# Substitutions in an antibody Fv designed against a barstar domain protein

The target was a bacterial barstar (barnase inhibitor) domain-containing protein.

Target sequence: MKRKEITINGDNFNDADGFRNEINRVLTIGEGSTWMTWYNLDAFNDFLHGGFGVHEYGEPIKLIWENANKSKNVLGHKAATSYYENILKRCHPKNRTKLNELLENAKQEKGDTLFDIIIHIIKEHEDIELLLR

Starting Fv, with VH and VL each numbered sequentially: VH: EVQLVQSGAEVKKPGESLKISCKGSGYLFILLQMGWVRQMPGKGLEWMGLIFFGDSDTEYSPSFQGQVTISADKSITTAYLQWSSLKASDTAMYYCARYGEDYSKGLVSWGQGTLVTVSS VL: DIVMTQTPLSSPVTLGQPASISCRSSQSLVDDDGYTLLSWLQQRPGQPPRLLIYEASNRASGVPDRFSGSGAGTDFTLKISRVEAEDVGVYYCMQTDYDPHTFGGGTKVEIK

In silico complex, binder last:
Amino acid sequence: MKRKEITINGDNFNDADGFRNEINRVLTIGEGSTWMTWYNLDAFNDFLHGGFGVHEYGEPIKLIWENANKSKNVLGHKAATSYYENILKRCHPKNRTKLNELLENAKQEKGDTLFDIIIHIIKEHEDIELLLR
Amino acid sequence: EVQLVQSGAEVKKPGESLKISCKGSGYLFILLQMGWVRQMPGKGLEWMGLIFFGDSDTEYSPSFQGQVTISADKSITTAYLQWSSLKASDTAMYYCARYGEDYSKGLVSWGQGTLVTVSS
Amino acid sequence: DIVMTQTPLSSPVTLGQPASISCRSSQSLVDDDGYTLLSWLQQRPGQPPRLLIYEASNRASGVPDRFSGSGAGTDFTLKISRVEAEDVGVYYCMQTDYDPHTFGGGTKVEIK
């Protein structure tokens, strides 16, 4: 079955905010910036399902990530640190202890990078074929 | 449209045990909460309880305390709802639903439901 | 337990006309940080519920702008500015400020 191809271009961003903008550009038609904060991956997960003007909800796609090695570097542990700091502001109080542990690991360049977290999310979508270039 | 995958429909007799499952994604699920919601035929939604994947702590609605067991296997990001002895009044649709990373968002993602039918 | 009271029970609406659904909680739903922990869910026939509105007034991702939420404290309203055929279903309010979390009784929206 031929899948619609959607390209994330790693050359278009140098940090997590730039990544958010690239996702808004490729997965939405003009509405993504008000729907997604970089620090809320629920919205990113929703965009992957579709229904925001680029692919239909549940439509199988091929997601091509150009220059993924650059993206690994720019979405590293520093970006993960910012992500954990942000979700600590609004998470359930019972999750704060575990999130603080993840935050401290990220500050020491340990544990998952933000790139790792994003890739895990994409890979849980059975309708998405991911290709890293 | 469903992000959470629940186990299939069940037809059981009173007194039998049952364990149904809800598989979520593996990315940051250990930081989130999974709720269980009952919908009896033709009725509204009833909150049964939730589990925190991070420490397996559970909270139950008083109406369901002692009636069911909520548990999880975080290695496969799966939550469970379990009865030791089913009653005909347990016939219902059972949904799992995930709380958002922001706790103020409530139940942001829902499973497709598991229909449980308990009859003689 | 926080009681969530929805009105009306049934709302038959002419296609293209507005609908308004009320939800009242037995206690204020503002948490320690000032957030209102009230959401609105839509359940279309034969489908699981889906989130429409969170924090009383914020639309969830992918929800059309004809849906709007308002209210504070104990009184909340969901409005559909122009009802479409796909809006048929049951709408629930839900509070997550107090344990146990509780739902309203539901409001059925249908085309007359």

All structures and outcomes here came from computation, not from experiment.

## Round 1: VH G54→H and D102→Y

VH G54→H and D102→Y together improved predicted binding over the starting design. In CDR-H3, the tyrosine gave up the aspartate's salt bridge to target R90 and hydrogen bond to N40, but lay against target I87 and R90 and hydrogen-bonded to N86 and the Y39 backbone. In CDR-H2, where glycine had made no lasting contact, histidine reached target K98 and hydrogen-bonded to N95 and the K94 backbone. Either substitution could explain the gain, and this design became the reference for the next comparison.

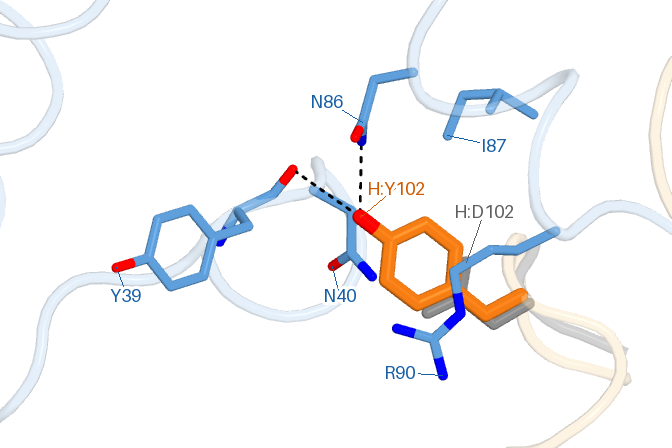
VH D102→Y near target Y39, N40, N86, I87 and R90, with the old side chain gray, the new one orange and target residues blue. Only one of the repeated predictions is pictured each time, with dashes for its possible hydrogen bonds; the discussion ignores those that don't recur across predictions.

## Round 2: VH G100→P

VH G100→P ranked worse than the reference and was dropped. Proline rested against target D42, which glycine had only grazed, but neighboring VH E101 lost its backbone hydrogen bond to that residue. The rigid ring may have strained this part of CDR-H3.

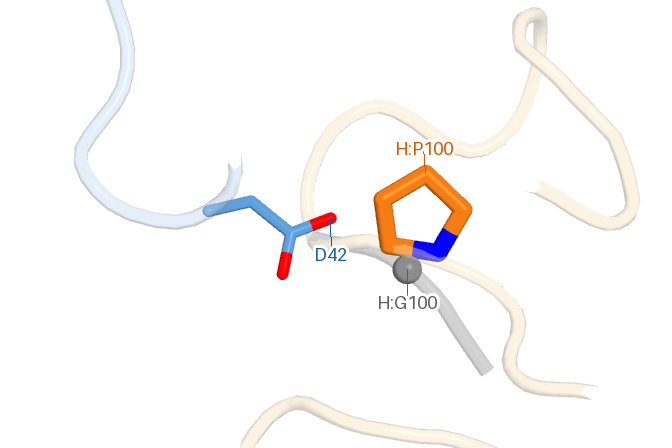
VH G100→P beside target D42.

## Round 3: VH L28→A

With VH L28→A, predicted affinity decreased sharply. The CDR-H1 leucine had nestled against target Y83, whereas alanine only brushed target H120. This single substitution suggested that the site needs hydrophobic bulk, and leucine stayed.

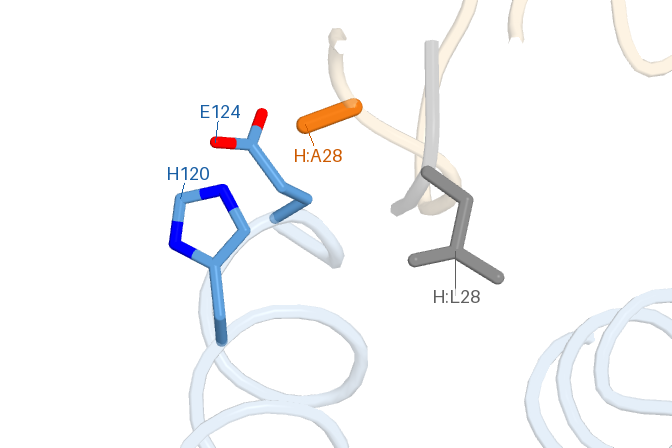
VH L28→A near target H120 and E124, with the old binder overlaid on the new pose.

## Round 4: VH E59→D, VH Y103→E and VL S61→D

Combining VH E59→D, VH Y103→E and VL S61→D was computed to be unfavorable, so none was kept. Both VH positions preserved their contacts, 59 with target K94 and 103 with target R90 and H92. The new CDR-L2 aspartate, however, sat close to target D46. Repulsion between them was one plausible cost, and the loss of VH L28's contact with target Y83 was another.

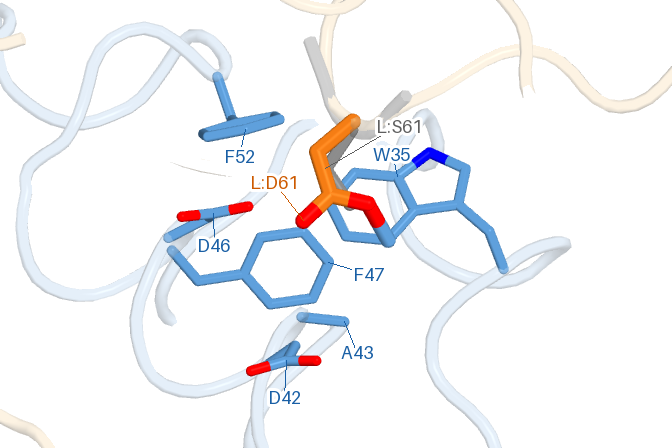
VL S61→D among target W35, A43, D46 and F52.

## Round 5: VH Y27→F and E101→R

VH Y27→F and E101→R reduced predicted binding and were discarded. Arginine replaced a like-charge pairing with a salt bridge to target D42, yet sacrificed the glutamate's hydrogen bonds to target Y83 and the L41 backbone. That fit may have mattered more than charge, although the CDR-H1 phenylalanine also lost the tyrosine's hydrogen bond to target D42.

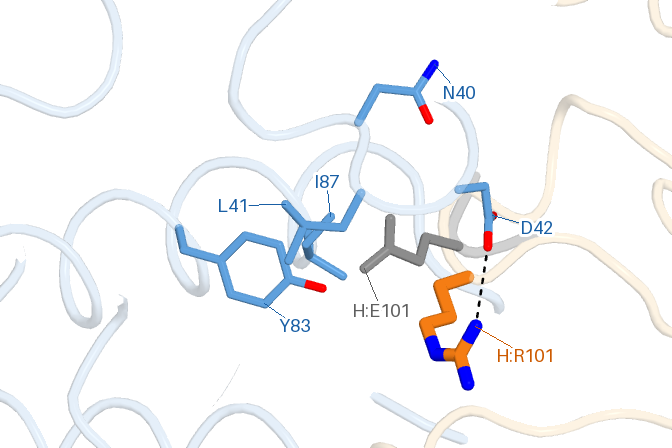
VH E101→R with target N40, L41, D42, Y83 and I87.

## Round 6: VH F52→S, VH K105→G and VL H101→Y

The design with VH F52→S, VH K105→G and VL H101→Y ranked better and became the reference. In CDR-H2, serine touched only target K94, where phenylalanine had also met H92 and N95. Meanwhile, VH Q33 and Y99 settled against target H92, and VH L50 against target K94, so the smaller residue perhaps made room for its neighbors. Neither of the other new residues made a lasting target contact, and their contributions remained unclear.

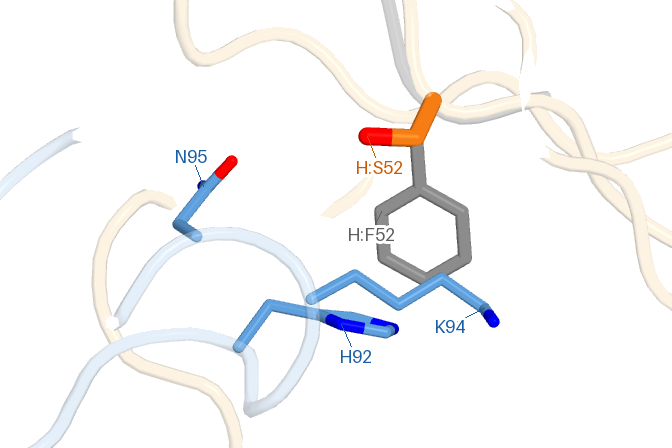
VH F52→S beside target H92, K94 and N95.

## Round 7: VH L31→D and L50→I

VH L31→D with L50→I was computed to be strongly unfavorable, and the reference stood. The CDR-H1 leucine had leaned on target N95 and L99, with a backbone hydrogen bond to N95, while aspartate scarcely reached this helix. VH position 50 kept its contact with target K94, making the charge at a partly hydrophobic site the likelier cause.

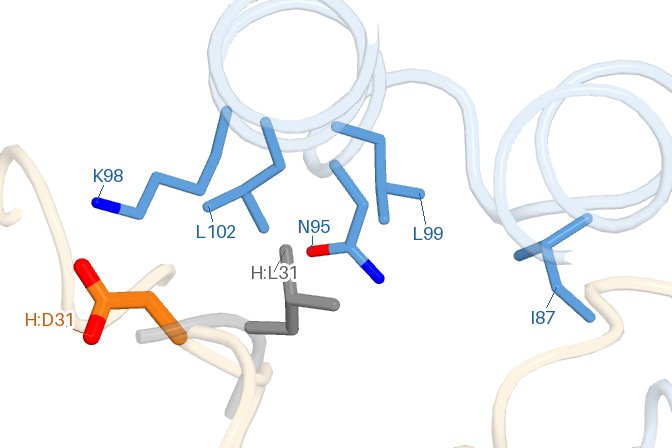
VH L31→D near target I87, N95, K98, L99 and L102.

## Round 8: VH H54→E, G100→R and Y102→E

After VH H54→E, G100→R and Y102→E, predicted affinity decreased greatly, and all were reverted. Arginine gained a salt bridge to target D46, but VH position 54 lost its hydrogen bond to the target K94 backbone. Glutamate at VH 102 retained only target R90, losing N40, N86 and I87. Complementary charges seemed a poor exchange for these close contacts.

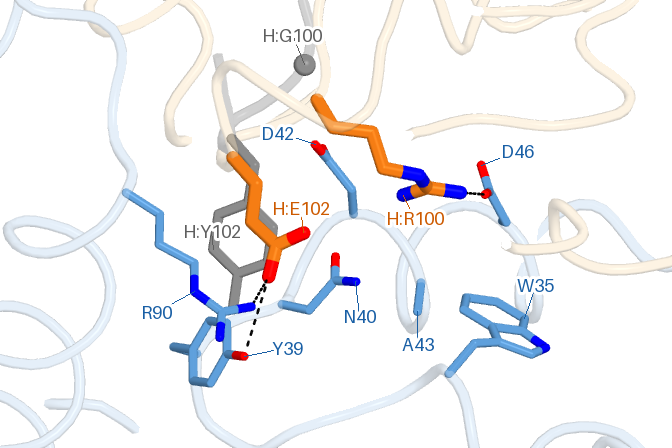
VH Y102→E and G100→R with target Y39, N40, D42, D46 and R90.

## Round 9: VH Y27→H and L31→Q

VH Y27→H plus L31→Q ranked worse and was not carried forward. Histidine lost the tyrosine's contact with target N45 and only skimmed E124. Glutamine kept the backbone hydrogen bond to target N95 and still touched L99, but fitted less closely against N95. Looser CDR-H1 packing may explain the result.

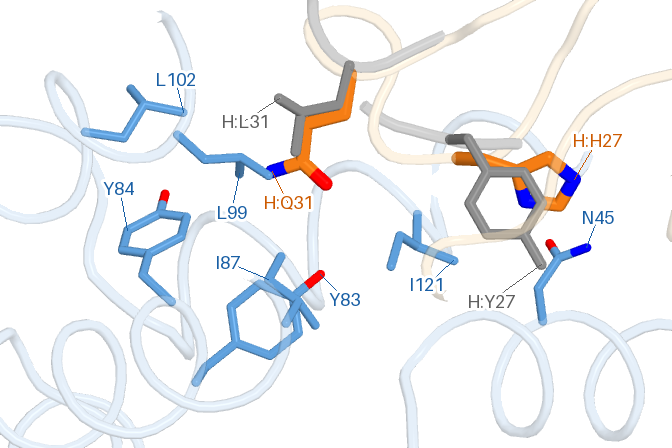
VH L31→Q and Y27→H among target N45, Y83, L99, L102 and I121.

## Round 10: VH L31→K, T58→D and Y103→M

VH L31→K, T58→D and Y103→M reduced predicted binding, leaving the reference in place. Contacts at VH 58 and 103 were essentially the same. Lysine held the backbone hydrogen bond to target N95, but its side chain lay against L102 instead of N95 and L99, again hinting that leucine suited this helix better.

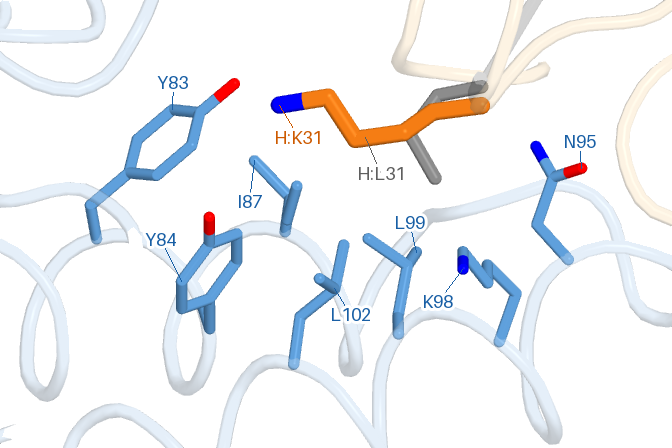
VH L31→K near target N95, K98, L99 and L102.

## Round 11: VH Q33→I

With VH Q33→I, predicted affinity increased, giving a new reference. This CDR-H1 position traded a hydrogen bond to target N95 for packing against it, while staying beside target H92. VH L31 also reached target L102, and VH Y27 met target I121. A snug nonpolar fit was apparently worth more here than the polar bond.

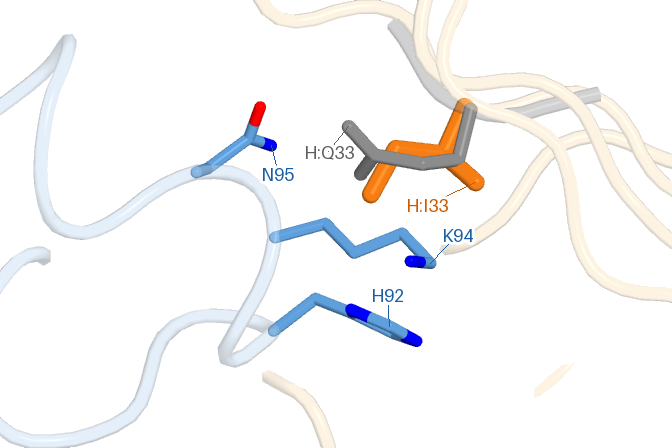
VH Q33→I beside target H92, K94 and N95.

## Round 12: VH Y27→D, E101→I and Y102→W

VH Y27→D, E101→I and Y102→W left predicted binding about unchanged and were not adopted. Isoleucine kept only the backbone hydrogen bond to target D42. Aspartate made a backbone hydrogen bond to target E124 but brought a like charge near it. Tryptophan covered target Y39, N40 and I87 and hydrogen-bonded to N40, possibly offsetting the losses.

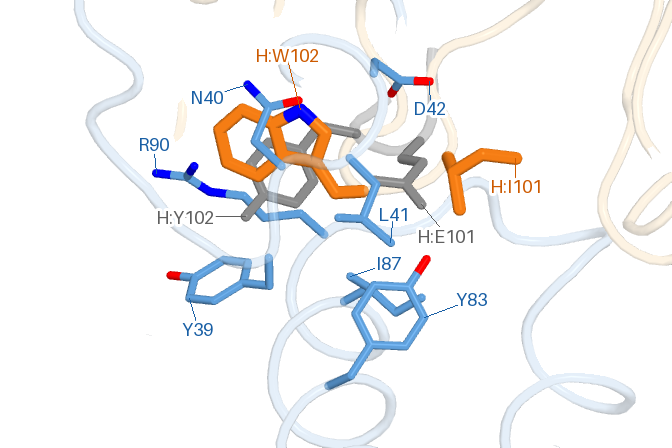
VH E101→I and Y102→W with target Y39, N40, D42, Y83, I87 and R90.

## Round 13: VH Y99→L, VL Y35→W and VL S61→W

Together, VH Y99→L, VL Y35→W and VL S61→W ranked worse and were set aside. VL W61 exchanged contact with target D46 for the aromatic W35, F47 and F52, while VL position 35 stayed against target R90. The CDR-H3 leucine largely lost hold of target H92, which may have outweighed the new aromatic contacts.

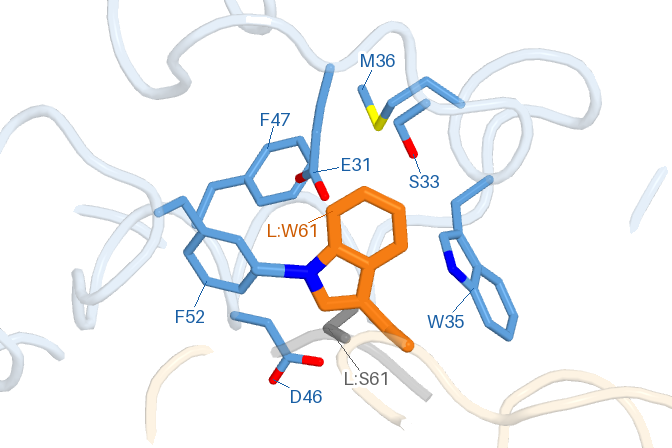
VL S61→W among target W35, D46, F47 and F52.

## Round 14: VL D32→S

VL D32→S ranked about level with the reference, which was retained. Neither residue at this CDR-L1 position engaged the target consistently, in keeping with a neutral result.

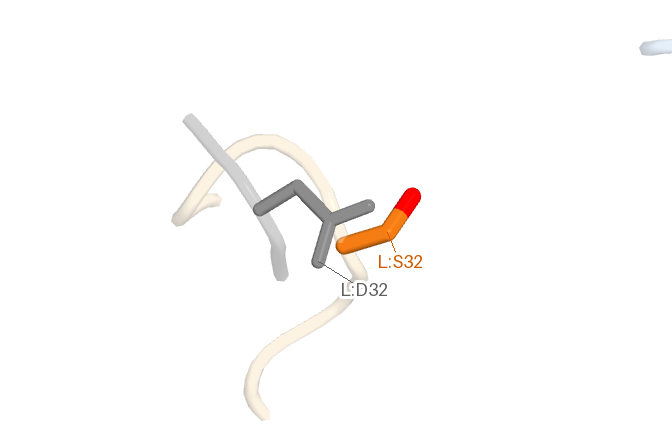
VL D32→S, with no target residue near enough to draw.

## Round 15: VH E101→L, VL E55→D and VL D99→W

The set of VH E101→L, VL E55→D and VL D99→W was computed to be unfavorable and was dropped. Leucine touched target I87 but lost the hydrogen bonds to L41, D42 and Y83. The shorter acid at VL 55 no longer formed a salt bridge with target R90, and VL 99 lost its hydrogen bond to target H92. Any of these polar losses could have contributed.

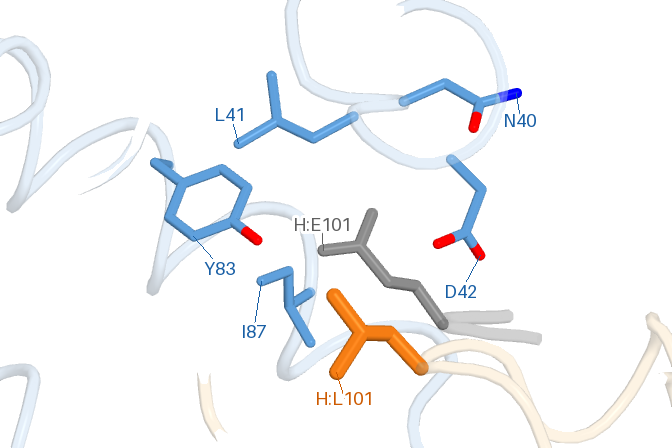
VH E101→L with target N40, L41, D42, Y83 and I87.

## Round 16: VH I30→V, L31→G and Y102→H

VH I30→V, L31→G and Y102→H greatly reduced predicted binding and were rejected. Both smaller CDR-H1 residues lost contact with the target helix bearing N95, K98, L99 and L102. Histidine still met target R90 but not N40, N86 or I87, so the design probably suffered at both patches.

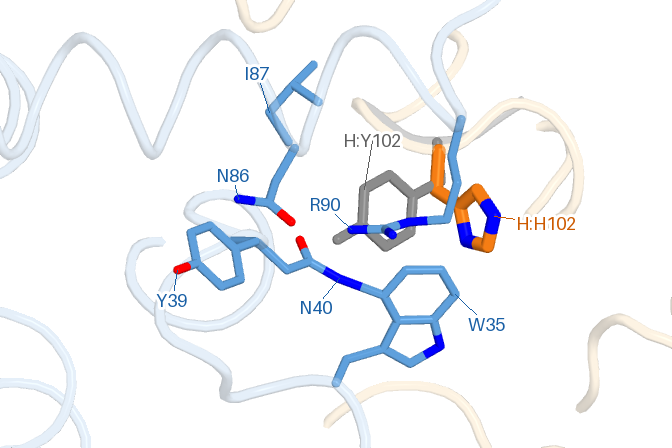
VH Y102→H near target Y39, N40, N86, I87 and R90.

## The resulting design

The best design was the reference from round 11, carrying VH Q33→I, F52→S, G54→H, D102→Y and K105→G, plus VL H101→Y. It ranked far better than the start, and its interface was predicted with moderate confidence.

Its sequence: VH: EVQLVQSGAEVKKPGESLKISCKGSGYLFILLIMGWVRQMPGKGLEWMGLISFHDSDTEYSPSFQGQVTISADKSITTAYLQWSSLKASDTAMYYCARYGEYYSGGLVSWGQGTLVTVSS VL: DIVMTQTPLSSPVTLGQPASISCRSSQSLVDDDGYTLLSWLQQRPGQPPRLLIYEASNRASGVPDRFSGSGAGTDFTLKISRVEAEDVGVYYCMQTDYDPYTFGGGTKVEIK

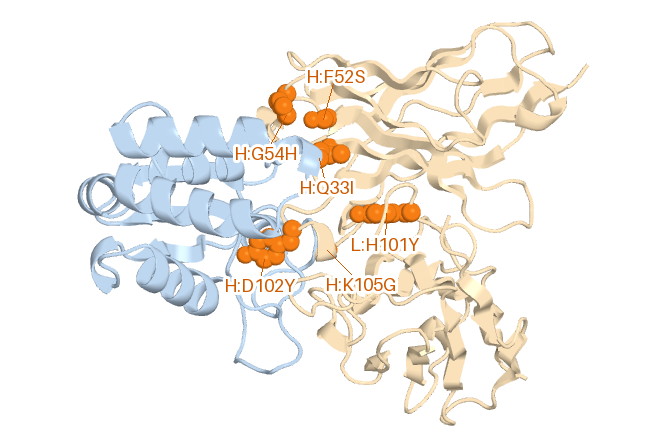
The whole complex, with the target pale blue, the binder pale orange and side chains that differ from the start as orange spheres.

## What this target wants from a binder

The predictions favored aliphatic bulk in CDR-H1: VH L28 against target Y83 and I117, VH L31 against target N95 through L102, and VH I33 against target H92 and N95. Single substitutions supported VH 28 and 33, while every replacement of VH L31 ranked worse but came with other changes.

In CDR-H3, they favored a large aromatic at VH 102, reaching target N40 and I87. VH E101 offered hydrogen bonds despite lying near target D42, though one combination replaced it without net cost. The best design also placed a small VH S52 and a hydrogen-bonding VH H54 by target K94, and VH Y99 against target H92. Salt bridges linked VH D57, VH R98 and VL E55 to target K94, D42 and R90, respectively.

The predictions argued against truncating VH 28 or putting proline at VH 100. Less directly, they disfavored tiny or polar residues at VH 31, an acid beside target D46, and charge pairs gained at the expense of existing packing and hydrogen bonds.